# Fitting a nanobody to a magnesium chelatase-related domain

A small, largely helical target poses a chemical problem: a binder has to cover exposed hydrophobic side chains without stranding the polar groups between them. Here the target is a magnesium chelatase-related C-terminal domain-containing protein from the Microgenomates group, possibly just one domain of it, and the binder is a nanobody.

Target sequence: MTIDELLPRVEYSALLCLNRASEQFAFSYRRYESMLRISYTIASLDQSDIVTKHQLLEALQYREQRI

Starting nanobody: QVQLVESGGGLVQAGGSLRLSCAVSGRGFGALGVGWFRQAPGKEREFVATINWNGSITLYADSVKGRFTISRDTAKNMVFLQMNSLKIEDTALYYCAVTYFFSERDPDNPKLYTYWGQGTQVTVSS

The predicted pose of the binder on its target:
């Protein structure tokens, strides 16, 4: 899914949180998209149509840095 | 679902000034980076300037540095391009565009900009 396909399903407060994290940790475009995709997957597992701040924060904890 | 409307273009003499405005509507303005691009007839679209979501970072093409200033007013959902010391080669159709991913490494990549305005014409005469 592209950013354009994900964004309708992401609440505004989650986008602000992602943008702050992206600047703080200098995300690449691929990492930015990956965070959106991971957060959408978490929302789907929670049976939610919307990515909230909760799912985004959870996605940030599952970052690829441990591998 | 973001709409952009440029205004403030017109005819100006070389050495003059213009201020372009971009009104951004739709969800998420406070999360968006906004850029200005321009296109002269028969030429490819050229990056001019960009500003990140909170205005803390601005970047310019070398050809406009020191002459143009990008700014934003988040309360009014507006982005501005102040153009001073205009030259004949600044004549172009000026577009604003928005991005959800602001890039300091690749600010001139139009593929990062998702929604585009229709443009406002700037014509600089001698």
């Amino acid at each position: 899914m592209t950013i354009d396909e994900l964004l309708p399903r992401v609440e505004y407060s989650a986008l602000l949180c992602l943008n702050r994290a992206s600047e703080q940790f200098a995300f690449s475009y691929r990492r930015y998209e990956s965070m959106l995709r991971i957060s959408y997957t978490i929302a789907s597992l929670d049976q939610s149509d919307i990515v909230t701040k909760h799912q985004l924060l959870e996605a940030l904890q599952y970052r690829e840095q441990r591998i | 679902q973001v709409q952009l409307v440029e205004s403030g273009g017109g005819l100006v003499q070389a050495g003059g000034s213009l201020r372009l405005s971009c009104a951004v509507s739709g969800r998420g303005f406070g999360a968006l980076g906004v850029g200005w691009f321009r296109q002269a007839p028969g030429k490819e679209r050229e990056f001019v300037a960009t500003i990140n979501w909170n205005g803390s970072i601005t970047l310019y093409a070398d050809s406009v540095k020191g002459r143009f200033t990008i700014s934003r007013d988040t309360a009014k959902n507006m982005v501005f391009l102040q153009m001073n010391s205009l030259k004949i080669e600044d004549t172009a159709l000026y577009y604003c565009a928005v991005t959800y991913f602001f890039s300091e490494r690749d600010p001139d990549n139009p593929k990062l900009y998702t929604y585009w305005g229709q443009g406002t014409q700037v014509t600089v005469s001698s």

Both chains are numbered sequentially, with no antibody numbering scheme. All structures and effects on binding are computed from a model of the interface, and none is measured. Each design is made from and compared with the reference, the best design so far. Initially that is the starting nanobody, which the model cannot place confidently on the target.

## CDR3 and its neighbours

With phenylalanine in place of Tyr100 and leucine in place of Phe101, both in CDR3, the nanobody ranks lower. The mutations remove a hydroxyl and an aromatic ring, but neither version docks convincingly, so contacts cannot explain the drop.

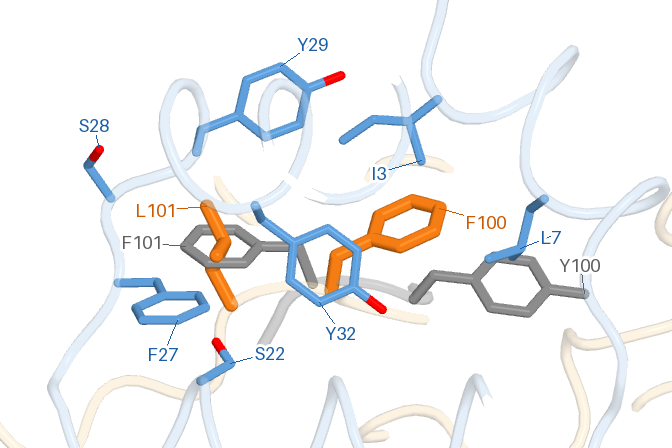
Phenylalanine at 100 and leucine at 101 with target Leu7, Phe27, Tyr29 and Tyr32, showing old side chains in gray, new ones in orange and the target in blue. Here and below, any dashes link polar atoms that lie close in one sampled model; the text goes by what most predictions agree on, which may be fewer bonds.

Glutamine in place of Arg27 in CDR1, with tryptophan in place of Tyr100, leaves the prediction about level. Trp100 lies against target Leu7 and Leu15, and its backbone hydrogen-bonds to target Tyr32, while Gln27 finds no lasting partner. A large ring suits those leucines, but without an overall gain the reference stays.

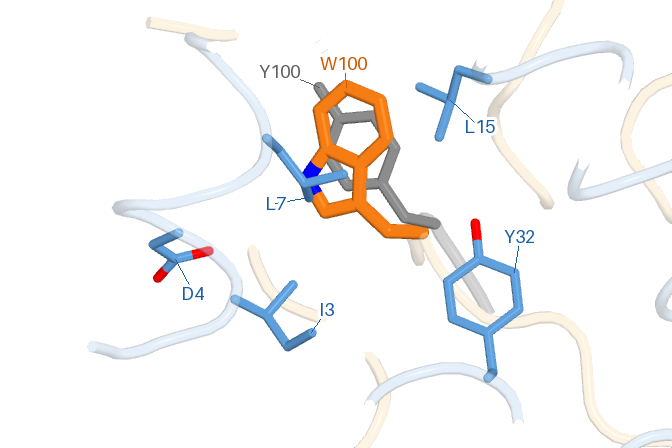
Tryptophan at 100 with target Leu7, Leu15 and Tyr32.

Leucine in place of Tyr100 and aspartate in place of Leu112 come out behind in the prediction. CDR3 loses a ring and gains a charge, but no reliable binding geometry shows which matters.

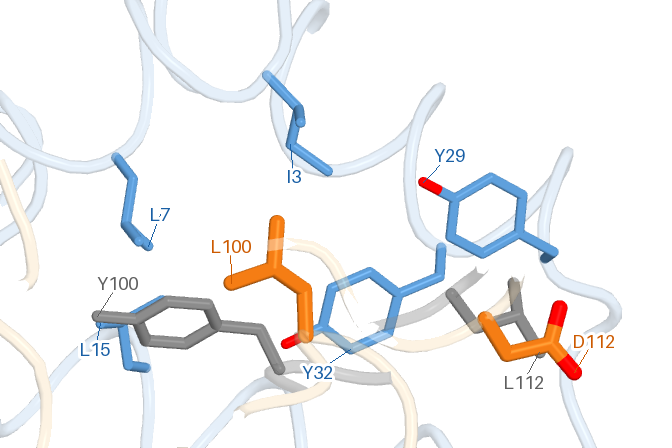
Leucine at 100 and aspartate at 112 with target Leu7, Tyr29 and Tyr32.

## CDR1 and the target's Leu7 to Asn19 stretch

A design with tyrosine in place of Arg27, tyrosine in place of Leu32 and glutamine in place of Tyr115 is predicted to bind better. Tyr27 rests on target Pro8 and hydrogen-bonds to the backbone of target Val10, a natural fit for a ring with a polar tip. The binder's Tyr32 only grazes target Leu7, and Gln115 makes no consistent contact. The credit cannot be divided, and all three enter the reference.

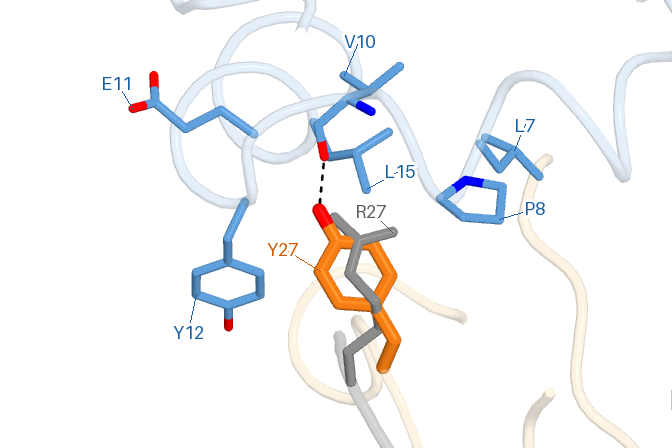
Tyrosine at 27 with target Pro8, Val10 and Tyr12.

Proline in place of Ala31 ranks lower. Ala31 sits against target Tyr12 and Leu15, with its backbone hydrogen-bonded to target Asn19, whereas the proline version has no dependable placement. Proline lacks a backbone NH and restricts the loop, either of which could disrupt that arrangement.

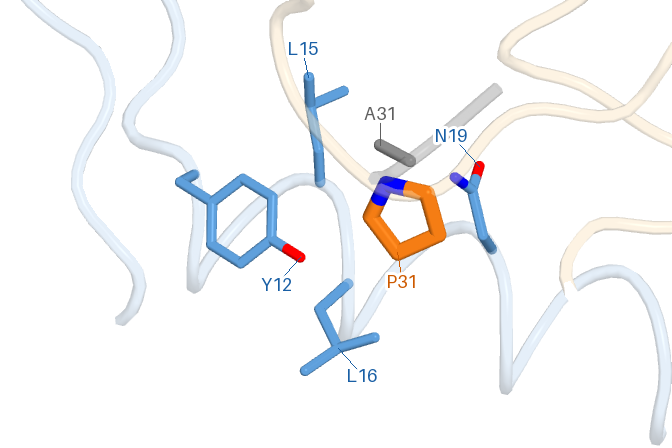
Proline at 31 with target Tyr12, Leu15 and Asn19.

Aspartate in place of Tyr27, together with lysine in place of Leu112, is expected to give a much weaker binder. Tyr27's contacts go, as does the packing of Leu112 against target Tyr29, and the model no longer settles on a complex. Charges have replaced two packing side chains, and either could be responsible.

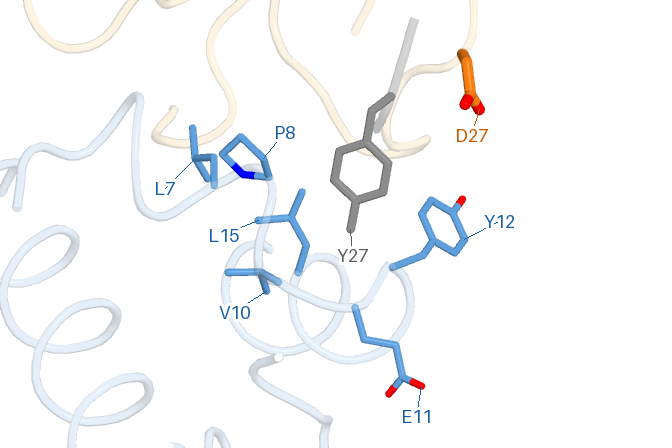
Aspartate at 27 with target Pro8, Val10 and Tyr12.

Arginine in place of Gly28 and valine in place of Ala31 come out ahead in the prediction. Gly28 only brushed target Tyr12, but Arg28 hydrogen-bonds to the backbone of target Leu7, Pro8 and Val10 and lies along Pro8 and Leu15. Arginine's several donors suit the free carbonyls where a helix gives way to a loop. Val31 keeps alanine's contacts and also reaches target Leu16. Both are carried forward.

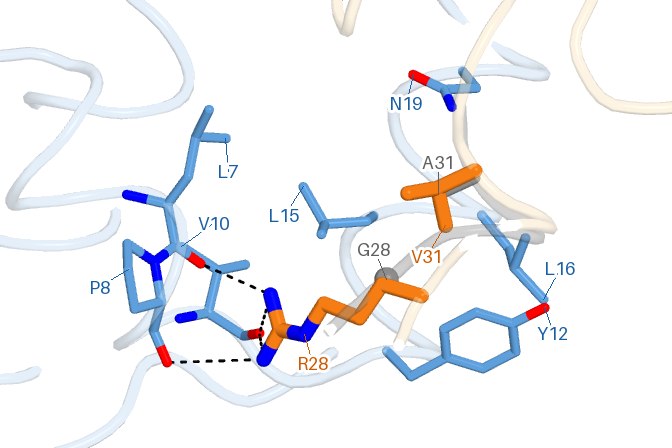
Arginine at 28 and valine at 31 with target Leu7, Pro8, Val10, Leu15 and Leu16.

## Positions 28 and 100 and their surroundings

The ranking falls sharply with threonine in place of Arg28 and leucine in place of Arg105. No convincing complex remains. Threonine is probably too short to replace Arg28's hydrogen bonds, while Arg105 in CDR3 had only skimmed target Ala26, though its loss may also count.

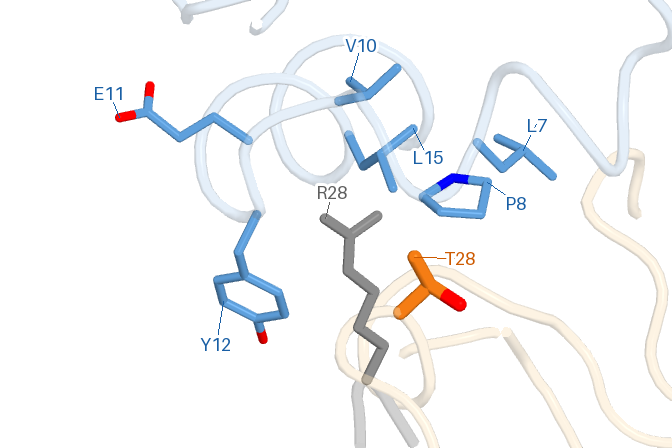
Threonine at 28 with target Leu7, Pro8 and Val10.

Phenylalanine in place of Tyr100, with isoleucine in place of Phe102, is predicted to bind far worse. In the reference, Tyr100 nestles among target Ile3, Leu7, Tyr29 and Tyr32, hydrogen-bonding to Tyr29 and, through its backbone, to Tyr32. Phe102 only just meets target Glu23. The mutant has no reliable placement, so the missing hydroxyl cannot be separated from a change in loop shape.

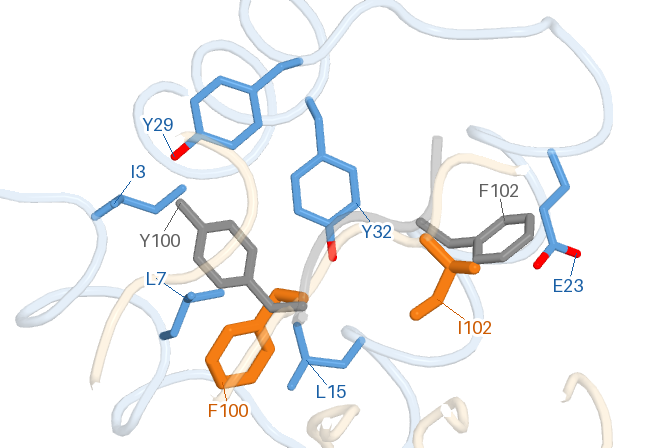
Phenylalanine at 100 and isoleucine at 102 with target Leu7, Glu23, Tyr29 and Tyr32.

Tryptophan in place of Arg28 and isoleucine in place of Tyr100 make a design that ranks lower. Trp28 leans on target Tyr12 but makes none of arginine's hydrogen bonds. Ile100 keeps only the packing against target Leu7 and Tyr32, so both positions give up contacts.

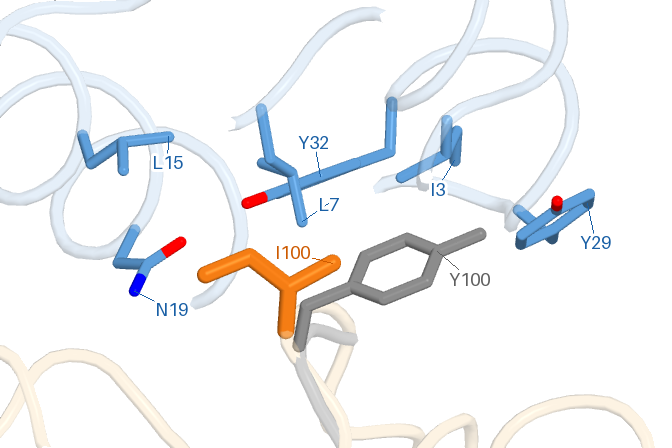
Isoleucine at 100 with target Leu7, Tyr29 and Tyr32.

Serine in place of Arg28 plus aspartate in place of Gly30 comes out far behind in the prediction. The model cannot place this design with confidence. Serine lacks arginine's reach, and aspartate puts a charge where glycine lightly touched target Tyr12 and Leu16, so both are plausible culprits.

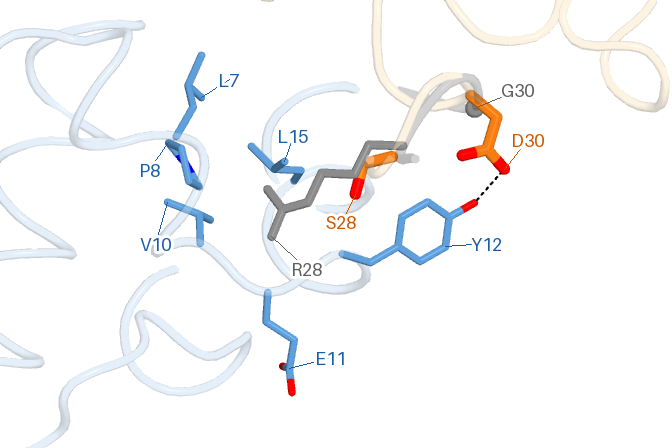
Serine at 28 and aspartate at 30 with target Pro8, Val10, Tyr12 and Leu15.

Serine in place of Asn54 in CDR2, with isoleucine in place of Tyr100, is expected to make a stronger binder. Position 54 has no persistent target contact either way, and Ile100 again trades tyrosine's wider network for packing on target Leu7 and Tyr32. The contacts do not explain the gain. Both mutations join the reference, and the result suggests that Trp28 was the liability in the earlier isoleucine design.

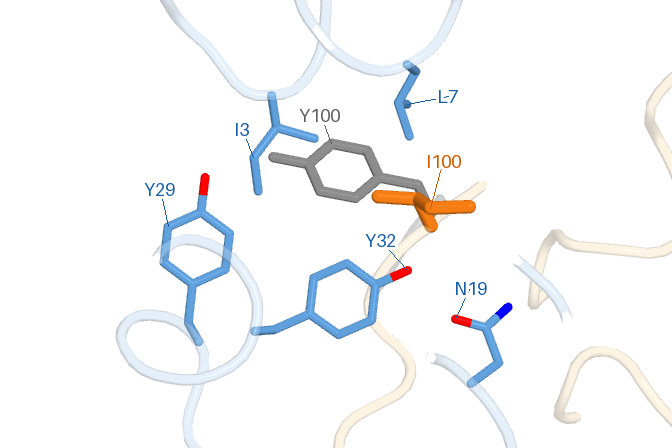
Isoleucine at 100 with target Ile3, Leu7, Tyr29 and Tyr32.

## The CDR1 edge and the target's Ala26 to Tyr32 patch

Aspartate in place of Tyr27, this time alone, ranks higher and becomes part of the reference. By now Tyr27 has no stable target contact, perhaps because Arg28 occupies the same stretch of backbone. Asp27 merely brushes target Tyr12, while the binder's Arg105 gains a hydrogen bond to the backbone of target Phe27, so the benefit may be indirect. The earlier aspartate design differed in both replacing a tyrosine that was in use and carrying Lys112.

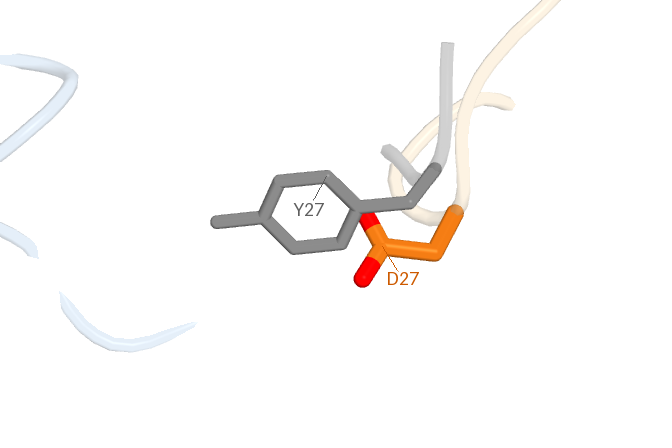
Aspartate at 27, with no target residue near enough to be drawn.

Tyrosine in place of Phe101 makes no real difference to predicted binding. Both rings pack against target Phe27, Ser28, Tyr29 and Tyr32, and tyrosine adds hydrogen bonds to the backbone of Phe27 and Tyr29. Those bonds may only repay the cost of taking a hydroxyl out of water. Phe101 stays.

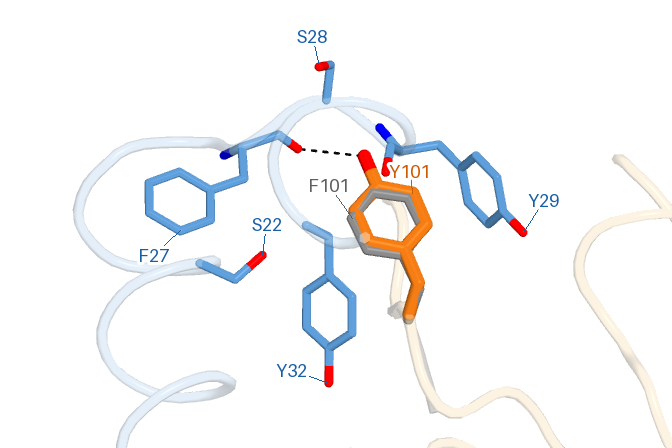
Tyrosine at 101 with target Phe27, Ser28, Tyr29 and Tyr32.

Aspartate in place of Gly30, leucine in place of Ile100 and histidine in place of Arg105 are together predicted to bind much worse. The complex becomes uncertain, and the cause cannot be isolated. Asp30 again brings charge near hydrophobic residues, and leucine branches differently from isoleucine. Histidine probably cannot reproduce Arg105's hydrogen bonds to the backbone of target Ala26 and Phe27.

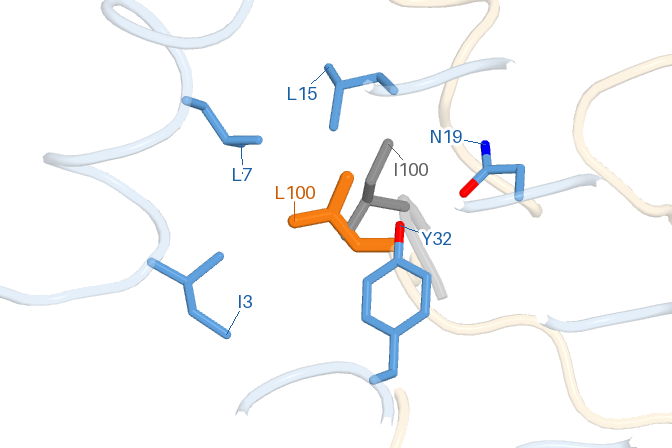
Leucine at 100 with target Leu7, Leu15 and Tyr32.

Alanine in place of Val31 ranks about the same, so valine is retained. Alanine gives up target Leu16 but keeps the packing on Tyr12 and Leu15 and the backbone bond to Asn19. This points to Arg28 as the likelier source of the earlier paired gain. Arg105's bond to target Phe27 also disappears, so that bond alone is a doubtful explanation for the benefit of Asp27.

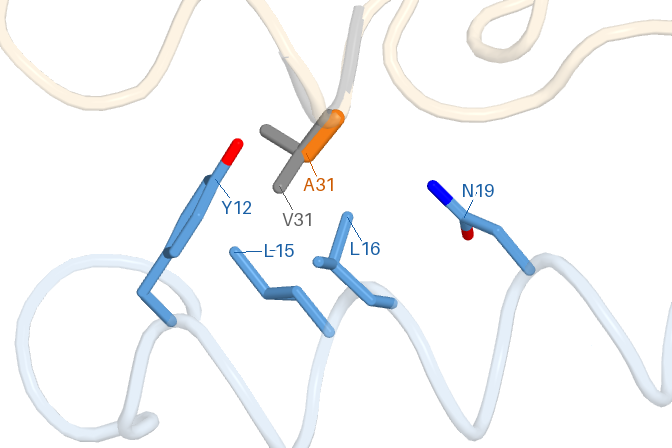
Alanine at 31 with target Tyr12, Leu15, Leu16 and Asn19.

With tryptophan in place of Ile100 and asparagine in place of Thr114, the design is expected to be a far weaker binder. Trp100 touches more of the target, adding Ile3, Tyr29 and a backbone bond to Tyr32. Meanwhile position 114 loses its slight touch on target Asp4, the binder's Asn52 stops packing on target Glu23, and Arg105 loses its bond to target Phe27. The bulky ring may shift the whole nanobody, although Asn114 could contribute.

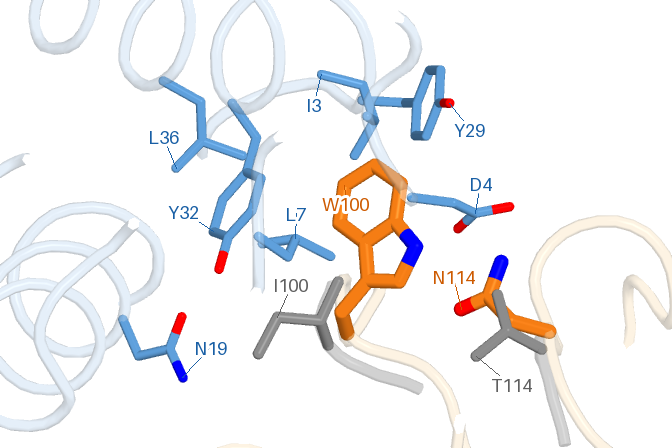
Tryptophan at 100 and asparagine at 114 with target Ile3, Asp4, Leu7, Tyr29 and Tyr32.

## What this target wants

The best design is the reference reached by adding Asp27 alone. It differs from the start by Asp27, Arg28, Val31, Tyr32, Ser54, Ile100 and Gln115. It is predicted to bind far better than the starting nanobody, with moderate confidence in the modelled interface.

Final nanobody: QVQLVESGGGLVQAGGSLRLSCAVSGDRFGVYGVGWFRQAPGKEREFVATINWSGSITLYADSVKGRFTISRDTAKNMVFLQMNSLKIEDTALYYCAVTIFFSERDPDNPKLYTQWGQGTQVTVSS

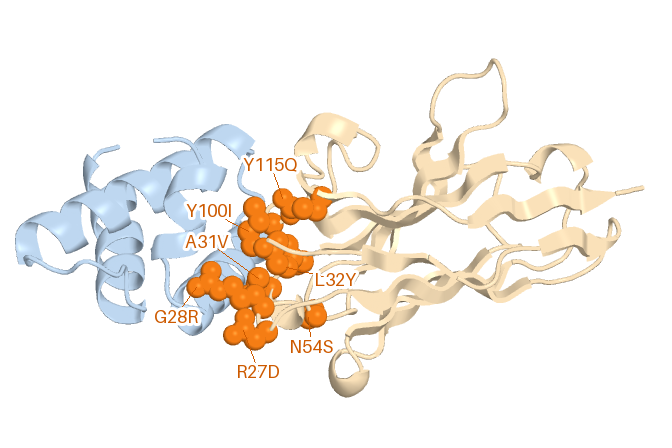
The whole final complex, with the target pale blue, the binder pale orange and side chains that differ from the start as orange spheres.

In CDR1, the predictions favor arginine at 28, a long donor that reaches the backbone of target Leu7 and Val10 and packs on Tyr12. Position 31 suits alanine or valine, small enough to sit by target Tyr12 and Leu15 while the backbone bonds to Asn19. Aspartate is favored at 27 in the later design, where tyrosine there has lost its contacts.

In CDR2, Asn52 and Trp53 both hydrogen-bond to target Glu23, and Trp53 also covers Leu16, Asn19 and Arg20, though neither position was varied. In CDR3, the predictions favor a compact isoleucine at 100 against target Leu7 and Tyr32, selected alongside Ser54. They also favor an aromatic ring at 101, arginine at 105 for the backbone of target Ala26 and Phe27, and leucine at 112 against target Tyr29.

The predictions argue against proline at 31. Replacing Arg28 or Arg105, or putting a charge at 30 or 112, also looks risky, although those mutations always came with others. Extra contacts at one position are not enough to improve the prediction, so check what each mutation does to the rest of the interface.